What makes a nanobody a better binder for a Bacteroidota DUF4332 domain-containing protein?

The target is a DUF4332 domain-containing protein from Bacteroidota, and the sequence here may be only one domain of it: MTGKTTIQEVLLFPQMKPENVQKKDSAERYTEIGVPTEWVEPLQKLGYDMVDKLKGLNPNKLHQDLCGYNKKNKLGLANPTKEMVEQWCLDPWD
The binder is a nanobody (VHH) of 113 residues, and the starting design was: DVQLQASGGGSVQAGGSLRLSCVASQNISKFLNTGWYRQVPGSQRERVALIGVNLIRYAGSVEGRFTISRDNAKNSIYLQMNNLKPEDSAVYYCRAQRYDSYWGQGTQVTVSS

In silico complex, binder last:
């Protein structure tokens, strides 16, 4: 289901779930591994809508993609460091 | 190629405190994630605390009582354990990780009621 009106309206009608839609992880799943809150949406827009999709990626490539996204979209964010991105690609508790 | 030496365990009364130390034989700054785990004989090793890049995590059972820290200049990881409980009794192991994991040999913590 695309075209949701507001989050509040969705939360008030618990019966109306989208059909067979690829779910994305909540922001908390990302911040639990050290992703800053402001970088969650960019990661999801770049195709990493589940935290597990970050695991095993080339962190230098991901870092470049994030910095490019920041610049291209004029987000004005502080770029993550390469070490931060490297950690997102690992399983720290494993 | 990396050796981790855990120390600081011992016996303490419930409500007491201990500080564990883990010293690496090589530059600990090469690792991203370092942490502490514990194991009671006959059980699986369980997560206690983790410190990484802009990331600190605790097991729920120790949150608020334990504090992990890392001192790269001393090649050391610490676990400050306050308000200890008998259920905290275990062998505590430190770990250092980037792509591979390296483990210390452990230090025994025993908490008497």
């Amino acid at each position: 289901m695309t075209g949701k009106t507001t989050i509040q309206e969705v939360l008030l009608f618990p019966q109306m779930k989208p059909e067979n839609v690829q779910k994305k992880d909540s922001a908390e799943r990302y911040t639990e591994i050290g992703v800053p809150t402001e970088w969650v949406e960019p990661l999801q827009k770049l195709g990493y809508d589940m935290v597990d999709k970050l695991k095993g990626l080339n962190p230098n490539k991901l870092h470049q993609d994030l910095c490019g996204y920041n610049k291209k979209n004029k987000l004005g964010l502080a770029n993550p460091t390469k070490e931060m991105v490297e950690q997102w690609c690992l399983d720290p508790w494993d | 190629d990396v050796q981790l030496q855990a120390s600081g365990g011992g016996s303490v009364q419930a409500g007491g405190s201990l500080r564990l130390s883990c010293v690496a034989s090589q530059n600990i700054s090469k690792f991203l994630n370092t942490g502490w785990y514990r194991q009671v004989p006959g059980s699986q090793r369980e997560r206690v605390a983790l410190i990484g890049v802009n990331l600190i995590r605790y097991a729920g059972s120790v949150e608020g009582r334990f504090t992990i820290s890392r001192d790269n200049a001393k090649n050391s990881i610490y676990l400050q354990m306050n308000n200890l409980k008998p259920e905290d009794s275990a062998v505590y192991y430190c770990r250092a990780q980037r792509y591979d994991s390296y483990w210390g040999q452990g230090t025994q913590v025993t908490v008497s009621s």

The site on the target was made of helix residues T31, E32, I33, E83, M84, E86 and Q87, plus loop residues G34, P36, L90, D91, P92, W93 and D94. It mixed acids (E32, E83, E86, D91, D94) with greasy surface (I33, M84, L90, P92, W93). In the starting model, binder L32 in CDR1 and V53 in CDR2 lay against the helix around target E83 and Q87. L50 and the framework residues Y37 and R47 covered target W93, and L55 touched target I33. In CDR3, R98 formed a salt bridge with target E86. No experiment stands behind any of this: the structures and the effects on binding are all computed. Each step below is compared with the incumbent, the best design up to that point.

1. V53L + R57N + Y58K was predicted to weaken binding to the target, so the starting design stayed the incumbent. All three sit in CDR2. V53 had touched target E83, M84 and Q87; L53 kept its backbone H-bond to Q87 but touched only E83. N57 held the same contacts as R57, with target E32 and W93, while K58 lost the slight brush with W93 that Y58 had. The thinner contact at 53 and 58 may explain the drop, though the three changes can't be separated.

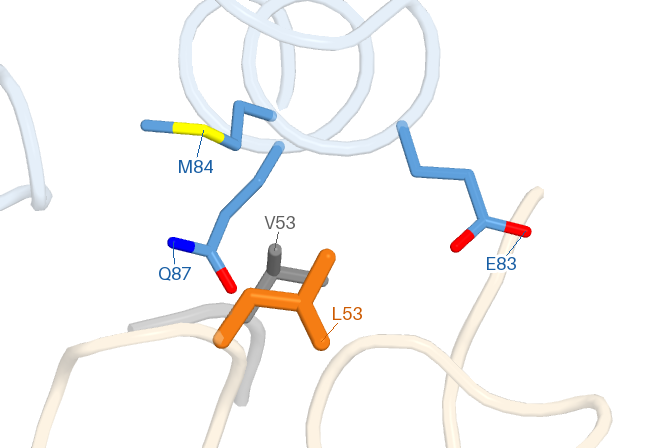
Close-up of V53L with target residues E83, M84 and Q87; the old side chain is gray, the new one orange and the target's residues blue. Each close-up shows one of several predicted models, with close polar atoms joined by dashes; a bond that most other predictions lack is treated as absent in the text.

2. If L32H + V53Y + L55N were engineered into this binder, the target would be expected to find it a much looser partner. The incumbent stayed. L32 had covered target E83, E86 and Q87, V53 had sat beside it on the same helix, and L55 had touched target I33. The model gave no trustworthy placement for the variant, so its new contacts can't be read. One inference is that polar H32 and N55 suited these greasy contacts poorly.

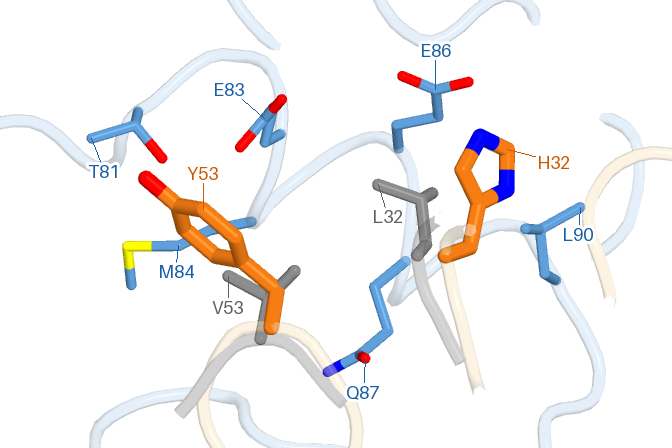
Close-up of L32H and V53Y, with the variant laid onto the earlier design's pose, near target residues T81, E83, M84, E86, Q87 and L90.

3. What the N33T + Q97R variant did to predicted binding, relative to the incumbent, was improve it. Both substitutions were carried forward. In CDR1, N33 had touched target P92, whereas T33 touched Q87. In CDR3, the side chain of Q97 had bonded to the backbone of target D91; R97 bonded to the backbones of D91 and D94 and also lay against L90 and D94. A positive charge beside two acids probably helped, but the step doesn't isolate it from N33T.

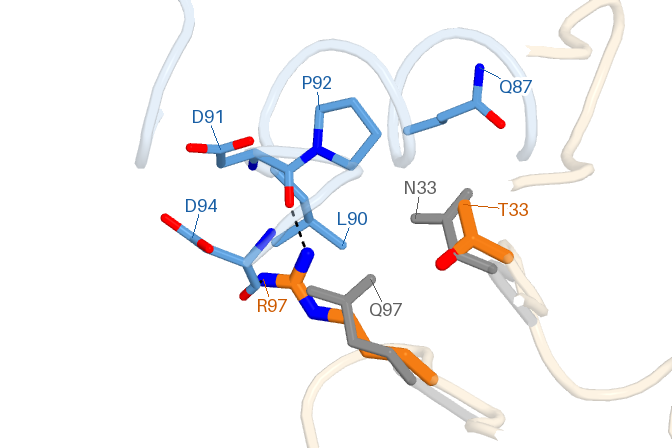
Close-up of N33T and Q97R with target residues Q87, L90, D91, P92 and D94.

4. Introducing N54V + L55N + I56T into the binder was predicted to lower its affinity for the target sharply, and the incumbent stayed. These are CDR2 neighbors. The N54 side chain had bonded to the backbone of target G34, and L55 had touched E32, I33, G34, Q87 and P92; I56 had no lasting contact. The variant's pose was too uncertain to interpret. Plausibly, the pair put a greasy side chain where a polar one had bonded, and a polar one where a greasy one had packed.

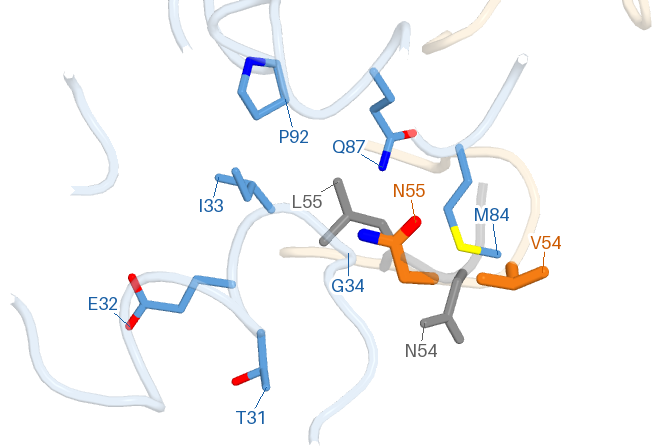
Close-up of N54V and L55N, with the variant laid onto the earlier design's pose, near target residues T31, E32, I33, G34, M84, Q87 and P92.

5. Computed scoring of L32S + R95Y + Y99N against the target placed it far below the incumbent, which was kept. L32 had covered target E83 and E86. In CDR3, the R95 side chain had bonded to the backbones of W93 and D94, and Y99 had bonded to E86 while resting on E86 and L90. No reliable pose came back, so what replaced those contacts is unknown. The variant gave up a greasy side chain, a positive charge and an aromatic ring together, and any of these losses could have mattered.

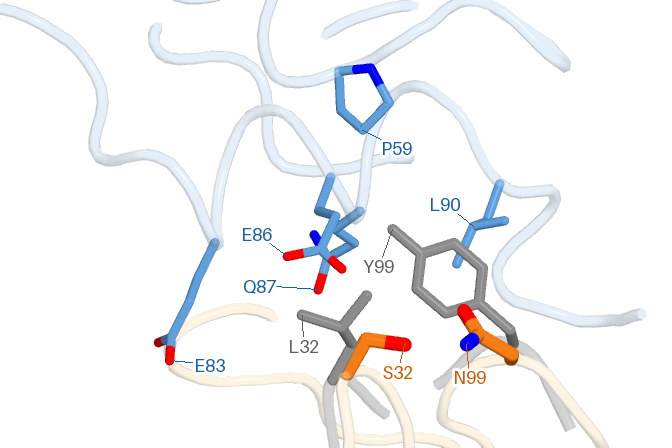
Close-up of L32S and Y99N, with the variant laid onto the earlier design's pose, near target residues P59, E83, E86, Q87 and L90.

6. Here's the takeaway for L55N + Y99R: predicted binding deteriorated badly, and the incumbent stayed. N55 bonded to target E32 and touched W93, but L55's contacts with I33, G34, Q87 and P92 were gone. R99 made a salt bridge with target E86 in place of Y99's H-bond and packing. The whole binder also shifted, taking L32 off E83 and E86 and onto L90 and P92. The new polar contacts probably didn't repay the lost greasy ones.

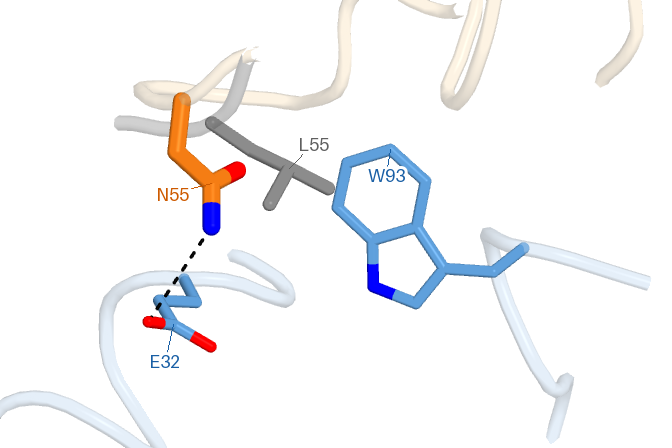
Close-up of L55N with target residues E32 and W93, with the old binder laid onto the new pose.

7. R95Y + R97K was predicted to weaken binding to the target by a wide margin, leaving the incumbent in place. Both arginines sit in CDR3 and had used their side chains to bond to the target's backbone, R95 at W93 and D94, R97 at D91 and D94. The model couldn't place the variant confidently. Tyrosine carries no positive charge for this acidic stretch, which may be part of the reason; K97 kept the charge, so its share is unclear.

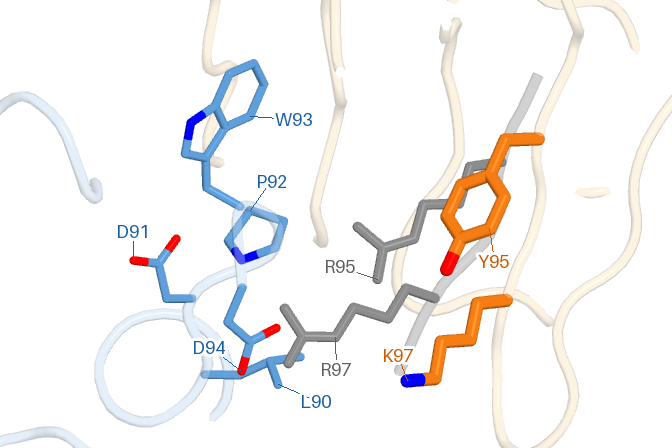
Close-up of R95Y and R97K with target residues L90, D91, P92, W93 and D94.

8. If T33R + R57A were engineered into this binder, the target would be expected to find it a far looser partner. The incumbent stayed. R33 actually gained contacts, touching target Q87, L90 and P92 and bonding to the backbones of D91 and P92. At 57, the salt bridge between R57 and target E32 vanished, and A57 touched only W93. L50 also came off P92. Alanine is small and uncharged, so the loss at 57 may have outweighed the gain at 33.

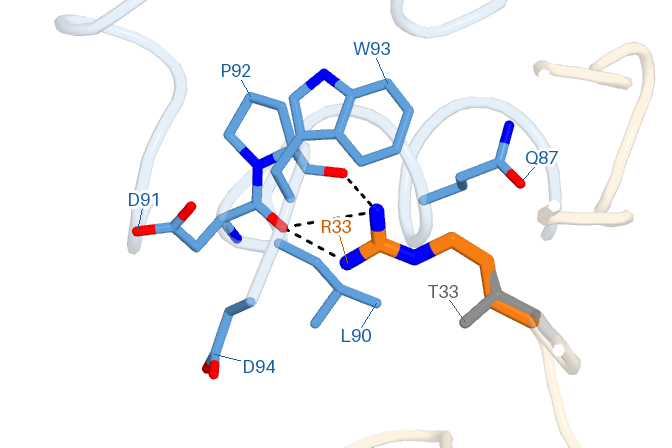
Close-up of T33R with target residues Q87, L90, D91, P92, W93 and D94.

9. What the L32K + L55V variant did to predicted binding, relative to the incumbent, was reduce it severely. The incumbent stayed. L32 had lain against target E83 and E86, and L55 against E32, I33, G34, Q87 and P92. The variant had no dependable pose. K32 brought a charge that might have been expected to suit the two glutamates, yet it gave up leucine's greasy surface, while V55 was greasy but smaller. Which change did the damage is unresolved.

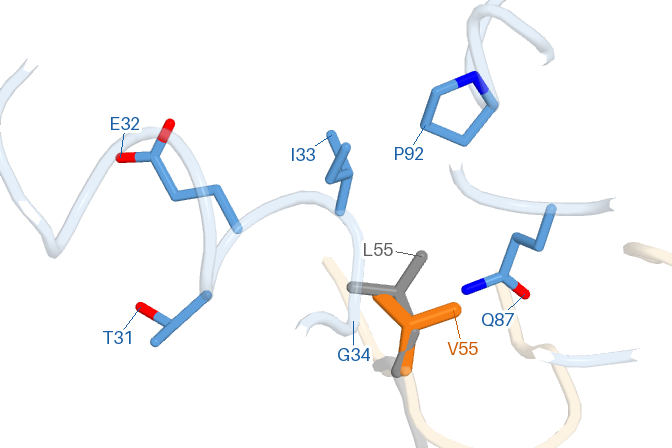
Close-up of L55V, with the variant laid onto the earlier design's pose, near target residues T31, E32, I33, G34, Q87 and P92.

10. Introducing V53I + Y99G into the binder was predicted to raise its affinity for the target, and both were carried forward. I53 kept all of V53's contacts: target E83, M84 and the backbone H-bond to Q87. G99 gave up Y99's H-bond to E86 and its packing, only grazing L90. Meanwhile R98 next door, already bridged to E86, came to rest on it as well. That may be why losing Y99 was tolerable, but the contacts don't show where the gain came from.

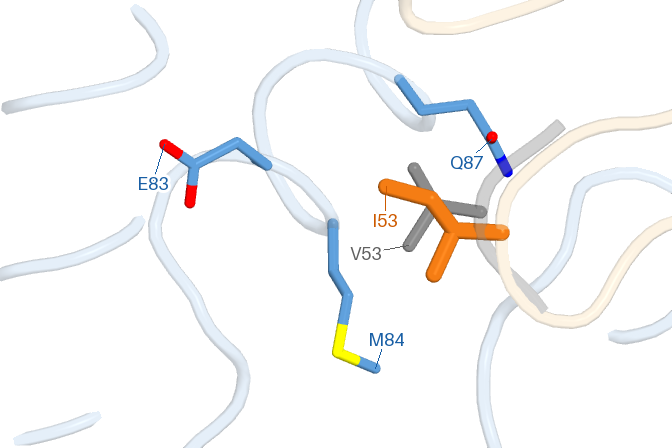
Close-up of V53I with target residues E83, M84 and Q87.

11. Computed scoring of T33I + R57Y + D100N against the target placed it above the incumbent, and all three were carried forward. I33 touched target Q87, L90 and P92, where T33 had reached only Q87. Y57 lost R57's salt bridge with E32 but stayed on W93. Position 100 had no lasting contact before or after. The likeliest contributors are a greasier side chain at 33 and an aromatic one against a tryptophan at 57, though they weren't tested apart.

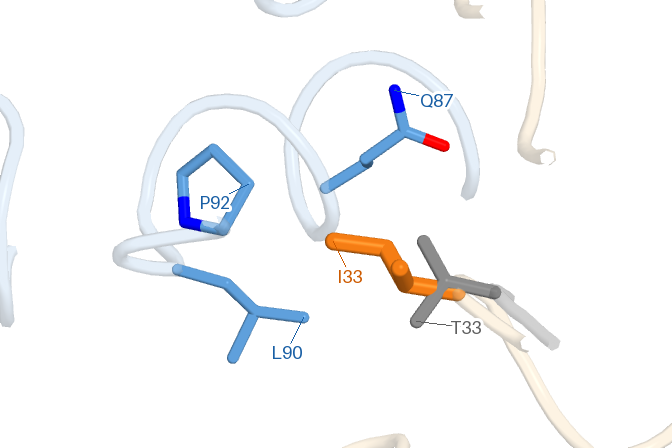
Close-up of T33I with target residues Q87, L90 and P92.

12. Here's the takeaway for L55F + R97W: predicted binding deteriorated badly, and the incumbent stayed. F55 reached more of the target than L55 had, adding E32, G34 and Q87 to I33. W97 touched L90 and P92 but lost R97's side-chain H-bond to the backbone of D91. Removing a positive charge from an acidic neighborhood could account for the fall, but the contact list as a whole doesn't explain its size.

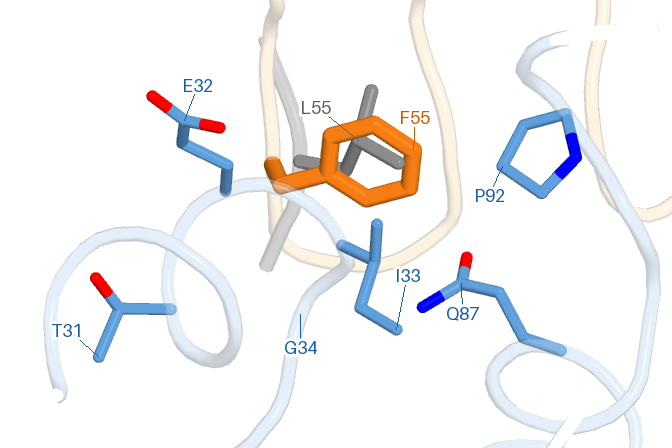
Close-up of L55F with target residues T31, E32, I33, G34, Q87 and P92.

13. N54V + L55N was predicted to weaken binding to the target heavily, so the incumbent stayed. V54 moved from target G34 to M84. N55 bonded to Q87 and to the backbone of E32 and touched G34, but lost I33. Nearby, L50 came away from both P92 and W93. Here the pose could be read, and it suggests that extra H-bonds didn't compensate for lost greasy packing.

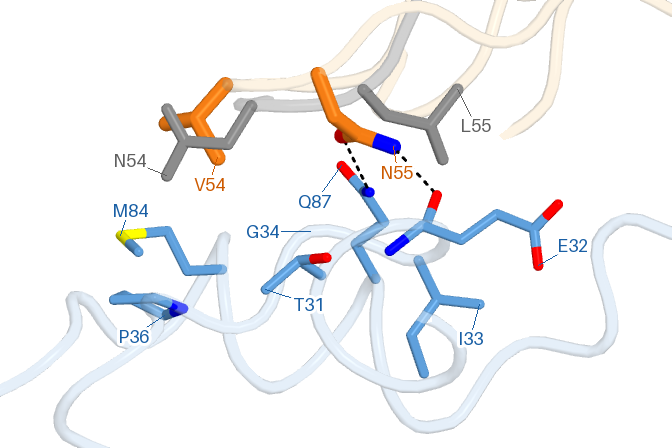
Close-up of N54V and L55N with target residues T31, E32, I33, G34, P36, M84 and Q87.

14. If I33E + L50S were engineered into this binder, the target would be expected to find it a much looser partner. The incumbent stayed. I33 had covered target Q87, L90 and P92, and L50 had covered P92 and W93. No confident placement was produced. E33 would put a negative charge close to an already acidic site, and S50 is small and polar, so both probably fitted badly.

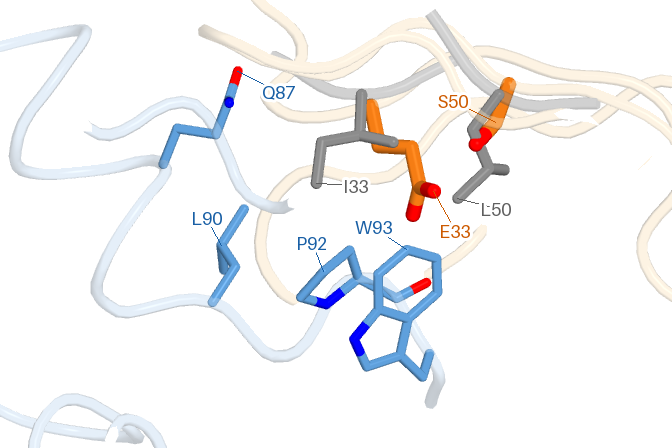
Close-up of I33E and L50S, with the variant laid onto the earlier design's pose, near target residues Q87, L90, P92 and W93.

15. What the I33V + I53L variant did to predicted binding, relative to the incumbent, was reduce it, and the incumbent stayed. V33 still touched target Q87 and L90 but no longer P92, in keeping with its smaller size. L53 kept every contact of I53, with E83, M84 and Q87. The shortfall at 33 is the only visible loss, so it may be the cause, but a subtler misfit at 53 can't be excluded.

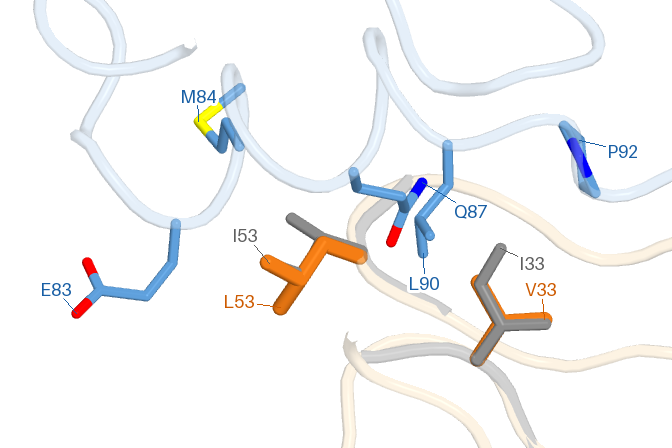
Close-up of I33V and I53L with target residues E83, M84, Q87, L90 and P92.

16. Introducing I33N + N54A into the binder was predicted to lower its affinity for the target greatly. The incumbent stayed. N33 merely grazed target Q87, L90 and P92, and A54 merely grazed G34. R97 gained a salt bridge with D94, but L32 lost Q87 and R98 lost its packing on E86. Swapping a greasy side chain for a polar one at 33 probably hurt, with the smaller A54 perhaps adding to it.

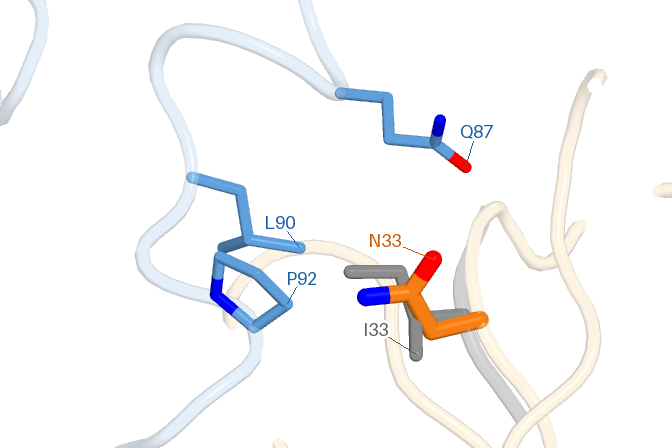
Close-up of I33N with target residues Q87, L90 and P92.

17. Computed scoring of I33L + L50F against the target placed it far below the incumbent, which stayed. L33 touched the same target residues as I33 (Q87, L90 and P92), and F50 the same ones as L50 (P92 and W93). The only listed loss was N54's touch on G34. These contacts don't explain so large a drop; a difference in side-chain shape is possible but unproven.

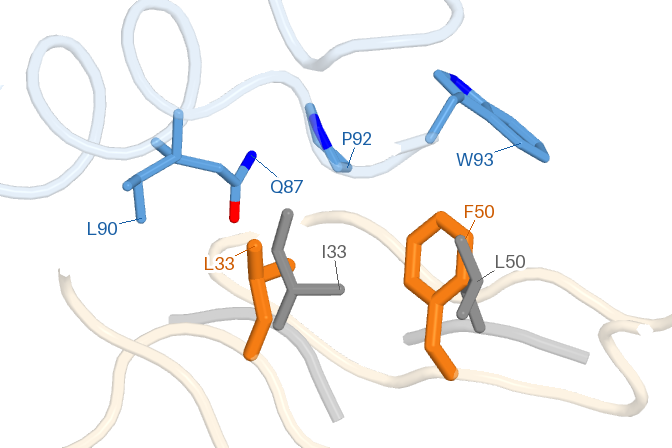
Close-up of I33L and L50F with target residues Q87, L90, P92 and W93.

18. Here's the takeaway for Y57R + R97Q: predicted binding deteriorated badly, and the incumbent stayed. R57 formed a salt bridge with target E32 but left W93. Q97 only brushed L90, D91 and P92, without R97's H-bond to the D91 backbone. I33 also lost P92, and L50 lost W93. Less aromatic cover at 57 and less positive charge at 97 are both plausible causes.

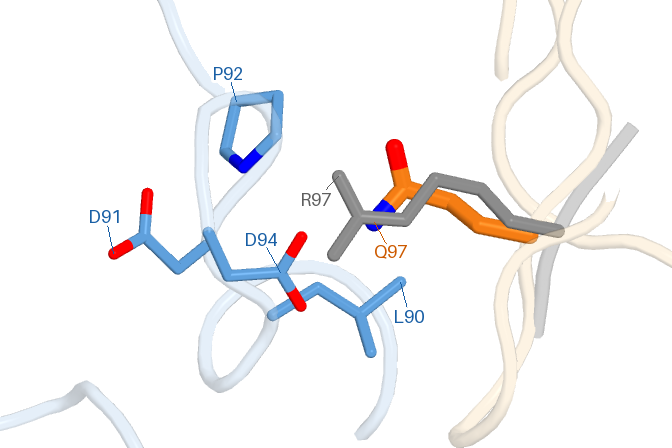
Close-up of R97Q with target residues L90, D91, P92 and D94.

The best design overall was therefore the incumbent set at step 11, which differs from the start by N33I, V53I, R57Y, Q97R, Y99G and D100N. It was predicted to bind far better than the starting design, with a confident modelled interface: DVQLQASGGGSVQAGGSLRLSCVASQNISKFLITGWYRQVPGSQRERVALIGINLIYYAGSVEGRFTISRDNAKNSIYLQMNNLKPEDSAVYYCRARRGNSYWGQGTQVTVSS

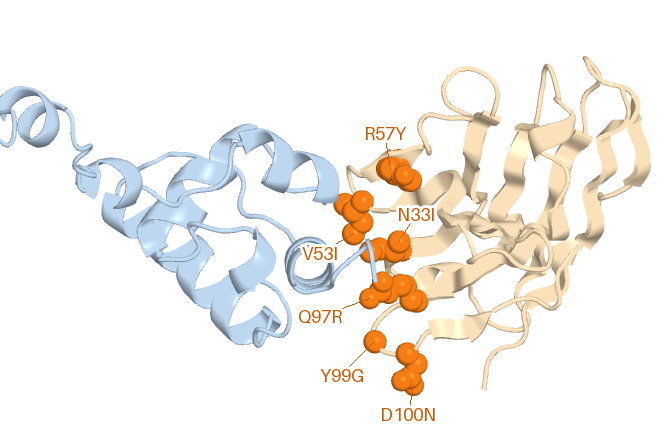
The whole final complex, with the target pale blue, the binder pale orange and the side chains that differ from the start shown as orange spheres.

What does this target want from a binder? Every step changed at least two residues, so these are leanings in the predictions, not proofs. The predictions favor a greasy core. Position 32 did best as leucine against the target's E83, E86 and Q87; H, S and K all came with large losses. Position 33 favored isoleucine over Q87, L90 and P92. Threonine was an improvement on asparagine, while R, E, N, V and L all appeared in weaker variants. L50, over P92 and W93, and L55, by I33, are best left alone, and asparagine at 55 went with a large loss every time. Position 53 favored isoleucine, with leucine and tyrosine both in losing company.

Around that core, tyrosine at 57 looked suited to the target's W93, and winning back a salt bridge to E32 with arginine didn't pay. Asparagine at 54, beside G34, is worth keeping. In CDR3, the predictions favor arginines at 95 and 97, whose side chains bond to the target's backbone in the acidic D91 to D94 stretch, and R98 should stay paired with E86. Position 99 tolerated glycine, at least alongside V53I. The main things to avoid are polar or charged side chains in the greasy core, loss of positive charge in CDR3, and the assumption that more contacts mean tighter binding: F55 and R33 both gained contacts in variants that were predicted to be much weaker.